The target was a Knr4/Smi1-like domain-containing protein from Roseibium.

Target sequence: MQLIRYGKPRRDDFCEATFQRIGKLVGGTIPDEYVGYLREYGTGRKLQPNTVKSGTVNDLRVEEFLTVSDEDDPESVAGATRTFRANGMISDNILLFAEAYGGHLQYGLILEGPLYGSVVAMDSARLILDGRETEIPNVKGVYHLARSFDEFIDSLYSDPQELEEWEEDYGPLNG

Starting minibinder sequence: MKYKYTITRKSDGESKTFVIPKNNKKIIQAIIDLAALLLGQKESADELFDMVIEELEKYGDLDGSELSNEDLSVKIERIN

This is the structural model for those sequences.
Amino acid sequence: MQLIRYGKPRRDDFCEATFQRIGKLVGGTIPDEYVGYLREYGTGRKLQPNTVKSGTVNDLRVEEFLTVSDEDDPESVAGATRTFRANGMISDNILLFAEAYGGHLQYGLILEGPLYGSVVAMDSARLILDGRETEIPNVKGVYHLARSFDEFIDSLYSDPQELEEWEEDYGPLNG
Amino acid sequence: MKYKYTITRKSDGESKTFVIPKNNKKIIQAIIDLAALLLGQKESADELFDMVIEELEKYGDLDGSELSNEDLSVKIERIN
């Protein structure tokens, strides 16, 4: 995993019991690599590096990681995942963990099957990634980004322009 | 408390329905975009979304709101 700096890790905010409760609410087995990320970095963070290679013309932004608060918080992993599933917007096999572009794009982890632990982009309205080669065959609006959460994080880079704006808000990465 | 969004294509009355736990801007964007795609009115989504958000900012709630543009309308109801 690339070094991600934005201040002290908030491991003290992470409670294993809370995360186990989220697992019960959304079902499936949450990939250990994502849990390890949460233990190290905490929740609801804007991080650097934050730009994904899409394998096409445009690079994707990971703008906000969802919180691990539960219940009906639409900005939490549990709240967003349950809401999107209940409305048929994602399959029951996907857990949402981050978002971008004002909510047009979500990032998810596959919780079952041969693609377990894979990271996908969810562009159900086909506004950001339509026609991109990374779409999973026969699964409309779902685009494979990485085989695992750690592979996804390791693929991130800092866009120089985005990094400049980010550092104005949060301070220099190497400071 | 939940909110039911019914988004209707004005040309023929076909609609799509969503239920969300609160009027969060990002979830509202996602359901309007998806409804517009499914109703073949993708180009009308942003205007309708902006109208909904303007209504939310003005009144602080969306229960009973009915909003429309040329191609789409939305009805928003608080439910249990």

Nothing was measured at the bench; all structures and outcomes described here were computed predictions.

In the first mutant, Ile27Leu/Leu34Asn raised predicted binding. Both edits lay in the binder's first helix. Leu27 rested against target Pro74, Thr83 and Phe84, as isoleucine had. Asn34 stayed against target Met89 and added a hydrogen bond to the backbone of target Ser124, which a leucine side chain cannot make. That bond may have helped, although the edits were not tested separately. Elsewhere, binder Gln29 gained a hydrogen bond to target His104, while binder Lys42 lost its bond to the backbone of target Arg126. This mutant became the parent.

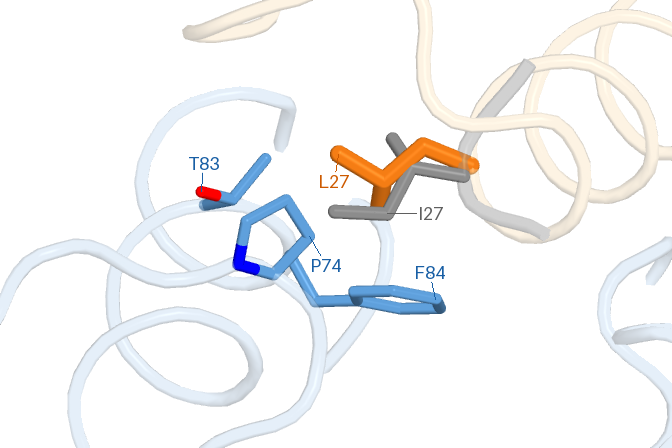
Ile27Leu beside target Pro74, Thr83 and Phe84, with the old side chain in gray, the new one in orange and target residues in blue. Each close-up shows one of several predicted models, with close polar atoms joined by dashes; the description keeps to bonds found in a majority of the models.

When the binder underwent Asn24Phe/Lys26Leu/Ile31Ala, the complex was predicted to form far less readily. In the parent, loop residue Asn24 hydrogen-bonded to target Glu75, while on the first helix Lys26 formed salt bridges with target Glu64 and Glu99, and Ile31 touched target Met89. The mutant could not be placed reliably, but removing polar partners from an acidic patch was a plausible cost.

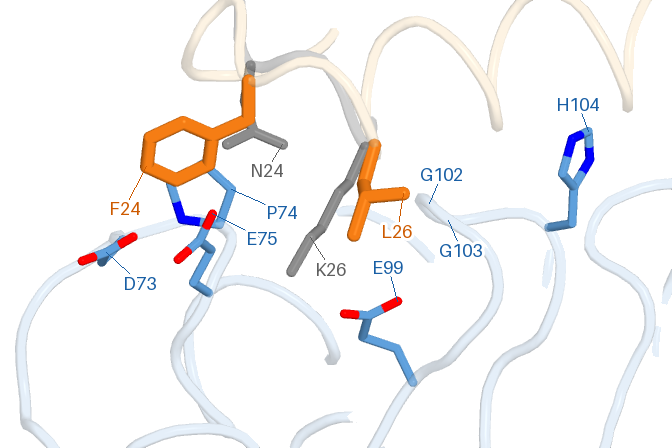
Lys26Leu and Asn24Phe overlaid on the parent's pose, near target Pro74, Glu75 and Glu99.

Carrying Pro21Phe/Gln29Arg/Ala30Met, the binder was expected to engage the target much less readily. Its loop position 21 traded target Thr83 for Asp72 and Arg82, and binder Arg29 lost the glutamine's hold on target His104. Binder Met30 reached beyond target Phe84 to Met89 and His104, while binder Leu27 came off Phe84, suggesting that the added bulk displaced the first helix.

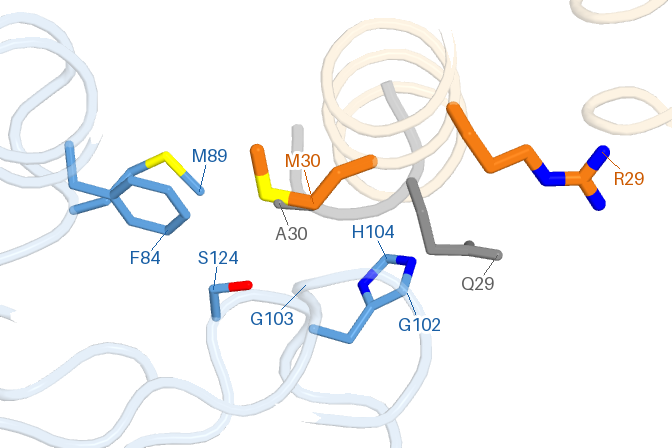
Ala30Met and Gln29Arg with target Phe84, Met89 and His104.

Lys4Arg/Asn24Asp in the binder greatly weakened modelled binding. Binder Lys4, in the first strand, had made no lasting contact with the target. No dependable pose emerged, but Asp24 would have put a negative charge where the binder's amide had bonded to target Glu75, making repulsion a reasonable inference.

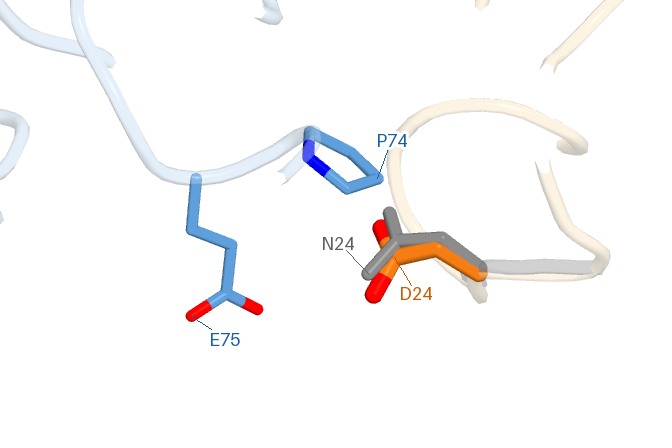
Asn24Asp overlaid on the parent's pose, beside target Pro74 and Glu75.

Against the parent, Lys22Trp/Ala30Phe was predicted to give a far poorer binder. The parent's loop residue Lys22 had lain against target Pro74, and its Ala30 against target Phe84. The mutant's placement was uncertain, though an aromatic ring may not have fitted where a methyl group had sat.

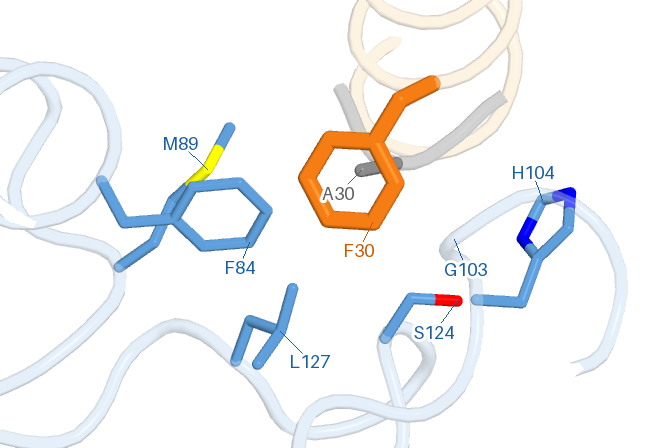
Ala30Phe with target Phe84, Met89, His104 and Ser124.

For Phe18Leu/Ile31Phe/Asp46Glu, computed binding deteriorated sharply relative to the parent. Binder Phe18, in the second strand, had covered target Asn87 and Met89, sharing the methionine with binder Ile31; Asp46, in the binder's second helix, had only grazed target His104. Redistributing bulk around the methionine may have spoiled the fit, but there was no trustworthy pose to show it.

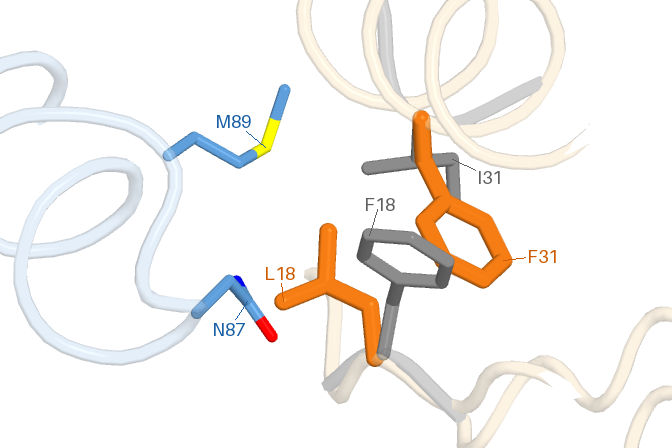
Phe18Leu and Ile31Phe overlaid on the parent's pose, near target Asn87 and Met89.

In the next mutant, Ala30Gly/Leu37Ile lowered predicted binding substantially. Binder Ala30 had touched target Phe84, and binder Leu37 target Ala125 and Arg126. The new contacts could not be assigned. Glycine removes the packing methyl group, and both replacements favor helices less than the originals, so the first helix may also have been destabilized.

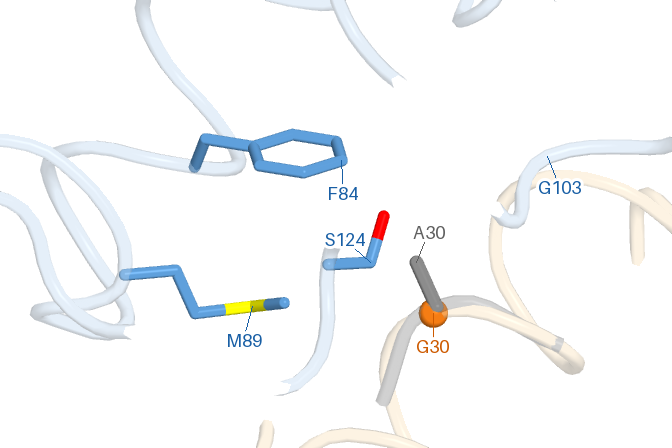
Ala30Gly overlaid on the parent's pose, near target Phe84, Met89, Gly103 and Ser124.

With Gln29Tyr/Asn34Phe/Lys42Glu, the complex was expected to form much less readily. Binder Tyr29 still touched target His104 but did not hydrogen-bond to it. Binder Phe34 met target Met89 and Arg126 but gave up the bond to the Ser124 backbone. Position 42, in the binder's second helix, remained marginal. Aromatic packing appeared to be a poor substitute for the amides' hydrogen bonds.

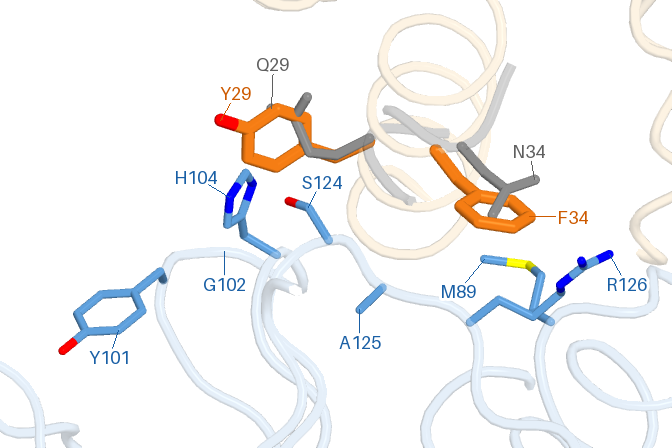
Asn34Phe and Gln29Tyr with target Met89, His104, Ser124 and Arg126.

Bearing Phe18Gln/Asn24Ile/Asn34Tyr, the binder was predicted to bind far less readily. The edits removed the binder's ring over target Asn87 and Met89, along with the amides that had bonded to target Glu75 and Ser124. With the mutant's position unresolved, no single loss could be blamed.

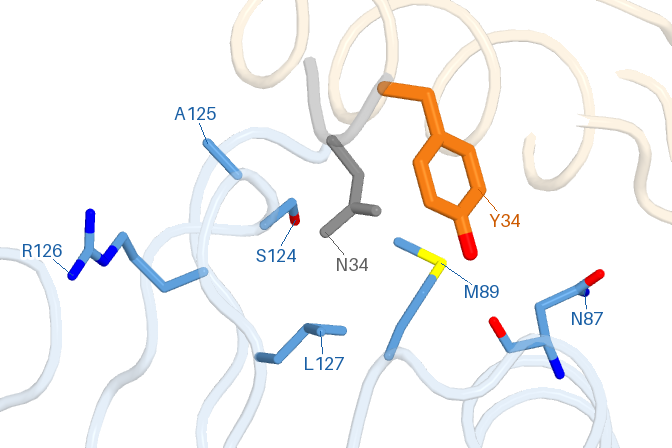
Asn34Tyr overlaid on the parent's pose, near target Met89, Ser124 and Arg126.

Asp33Gln/Asn34Thr/Tyr59Glu strengthened modelled binding to the target. Binder Thr34 kept target Met89, added Leu127, and hydrogen-bonded to Arg126 instead of Ser124. Having both a methyl and a hydroxyl group, threonine plausibly suited this mixed surface. Its neighbor Gln33 leaned on target His104, without the aspartate's hydrogen bond to that residue or its contacts with target Ser124 and Ala125. Position 59, in the binder's second helix, had no persistent contact before or after. Binder Gln29 also settled onto target Gly102 and Gly103, and binder Leu37 shifted from target Ala125 to Ser124. The contributions could not be separated, and all three edits passed into the new parent.

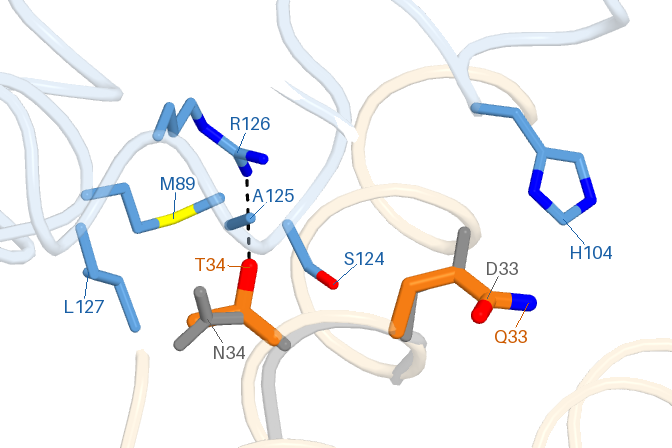
Asn34Thr and Asp33Gln with target Met89, His104, Arg126 and Leu127.

Compared with this parent, Ala30Gln/Gln33Arg/Leu37Ala was predicted to yield a much poorer binder. Binder Gln30 gained hydrogen bonds to target Ser124 and the Gly103 backbone, and binder Arg33 bonded to target His104. However, binder Lys26 and Gln29 both lost contact with target Gly103, and the shortened Ala37 scarcely reached the target. The new bonds apparently did not repay the lost fit.

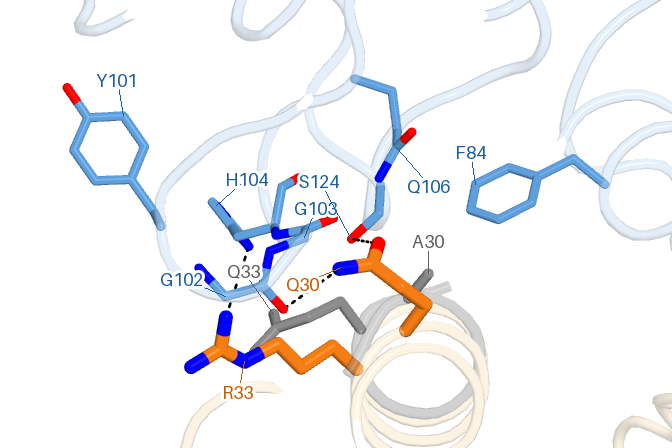
Ala30Gln and Gln33Arg with target Phe84, Gly103, His104 and Ser124.

For Thr17Asn/Ala30Leu/Gln33Lys, computed binding fell far below that of the parent. Binder strand position 17 still only brushed target Asn87, and binder Lys33 stayed on target His104. Binder Leu30 touched target Met89 as well as Phe84, but the binder lost its Asn24 bond to target Glu75, its Lys26 contact with target Glu99 and its Leu27 contact with target Thr83. Crowding at position 30 was again a possible cause.

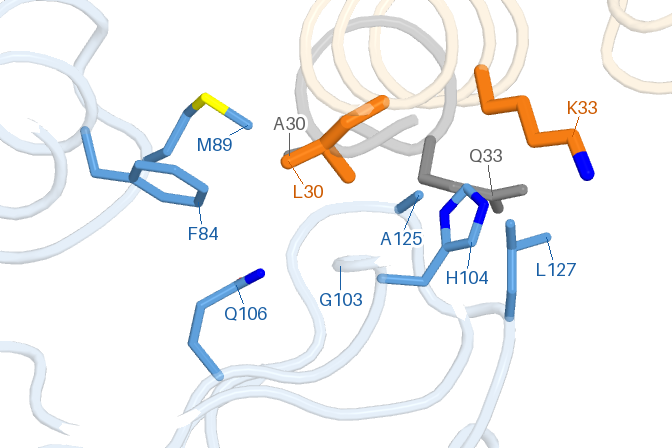
Ala30Leu and Gln33Lys with target Phe84, Met89 and His104.

In another mutant, Asn24Ser/Ala30Leu lowered predicted binding steeply. The binder's shorter Ser24 no longer held target Pro74 or Glu75. Binder Leu30 spread over target Phe84, Met89 and His104 while binder Leu27 lost Phe84, as though the two leucines competed for that ring.

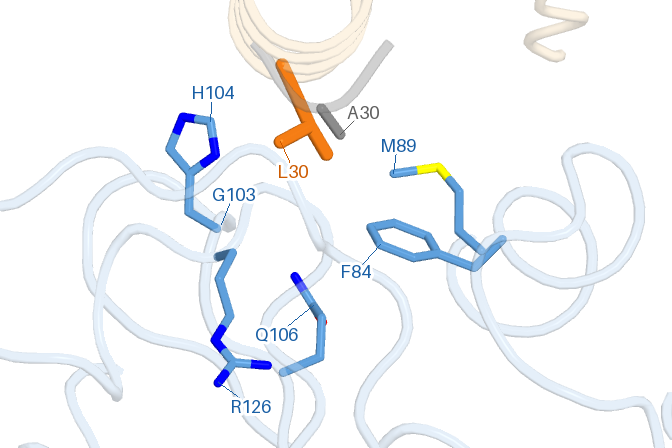
Ala30Leu with target Phe84, Met89, Gly103 and His104.

When the binder underwent Ala30Leu/Leu38Arg, the complex was predicted to assemble far less readily. On the binder's first helix, Arg38 exchanged nonpolar contact with target Leu127 for a hydrogen bond to the backbone of target Gly88. Binder Leu30 again added target Met89, while binder Leu27 left target Phe84 and binder Asn24 lost its bond to target Glu75. Similar results with different companion edits implicated Leu30, although it was never tested alone.

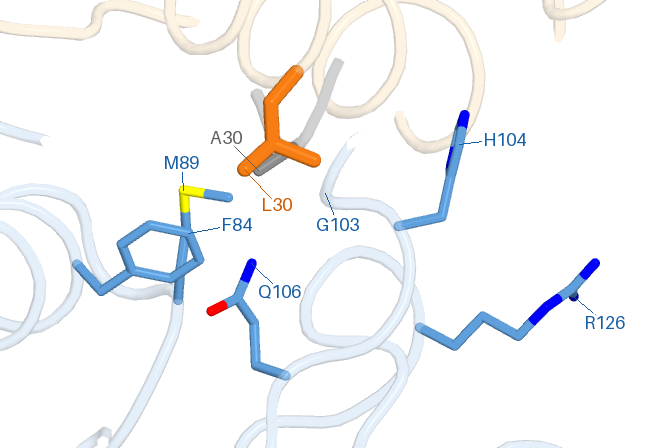
Ala30Leu with target Phe84, Met89, Gln106 and Arg126.

Carrying Glu14Arg/Leu27Asp/Gln29Lys, the binder was expected to bind much less readily. Binder Glu14, in the second strand, had no lasting partner on the target. The mutant could not be positioned with any certainty, but binder Asp27 would have set a charge against the largely nonpolar patch of target Pro74, Thr83 and Phe84, probably at a cost. Binder Lys29 may also have failed to reproduce the glutamine's fit against target Gly102, Gly103 and His104.

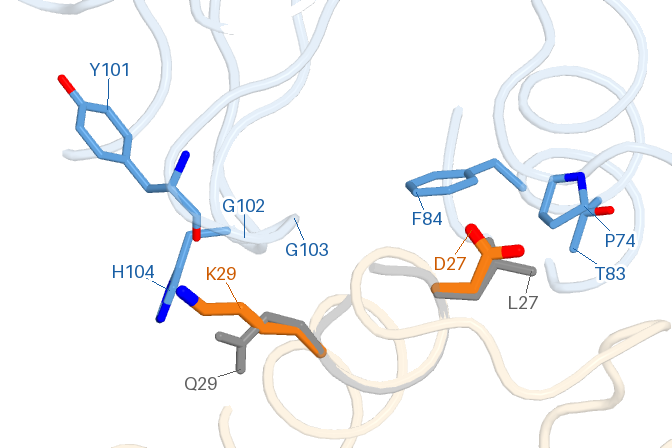
Leu27Asp and Gln29Lys overlaid on the parent's pose, near target Pro74, Thr83, Phe84 and His104.

Leu27Tyr/Gln33His/Leu37Met in the binder weakened modelled binding. Binder Tyr27 kept the leucine's contacts, added target Ala80, and hydrogen-bonded to target Thr83 and the Gly79 backbone. Binder His33 touched target Leu127 as well as His104, and binder Met37 met target Ala125 and Arg126 instead of Ser124. These contacts did not explain the decline. It may have reflected binder Asn24 losing its bond to target Glu75 and binder Gln29 leaving target Gly102 and Gly103.

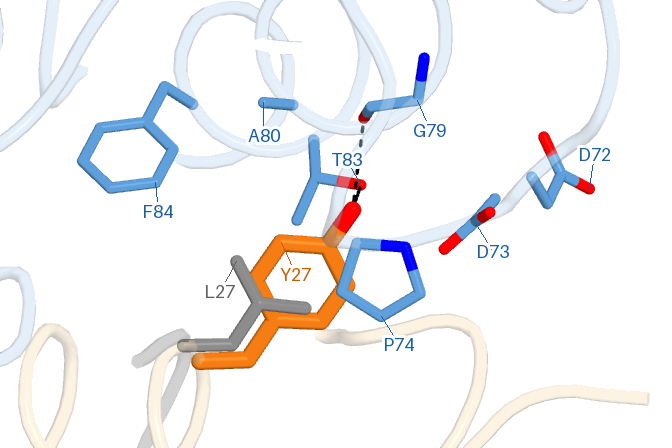
Leu27Tyr with target Pro74, Gly79, Ala80, Thr83 and Phe84.

The best design overall was the tenth mutant, which differed from the starting binder by Ile27Leu/Asp33Gln/Leu34Thr/Tyr59Glu. It was predicted to bind far better than the start, and its interface was modelled with confidence.

Final minibinder sequence: MKYKYTITRKSDGESKTFVIPKNNKKLIQAIIQTAALLLGQKESADELFDMVIEELEKEGDLDGSELSNEDLSVKIERIN

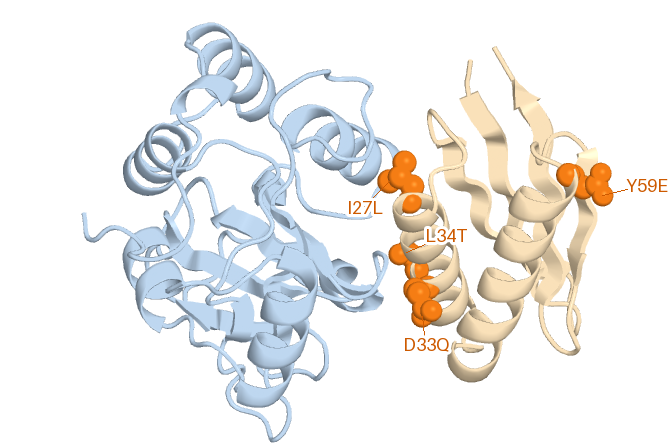
The whole final complex, with the target in pale blue, the binder in pale orange and the side chains that differ from the start as orange spheres.

The predictions favored a binder whose first helix carried most of the interface, with a closely fitted nonpolar center. Binder Leu27 lay against target Pro74, Thr83 and Phe84, and the binder's small Ala30 shared that phenylalanine. Binder Ile31 and the aromatic Phe18 covered target Met89, binder Leu37 and Leu38 met target Ser124 and Leu127, respectively, and the backbone of binder Val19 hydrogen-bonded to target Asn87. Around this center, the preferred side chains were polar: a neutral amide at binder position 24 for target Glu75, a lysine at 26 for target Glu64, Glu75 and Glu99, and glutamines at 29 and 33 for target His104. At binder position 34, both improved mutants had a compact side chain that could hydrogen-bond while still touching target Met89.

The predictions disfavored mutants with glycine or anything larger than alanine at binder position 30, an acidic residue at 24 or 27, an aromatic ring at 34, or any tested replacement of Asn24 or Gln29. Because edits always came in combination, these preferences remained inferences. Additional contacts were not enough to improve predicted binding when they came at the expense of the fit from binder Asn24 through Ala30.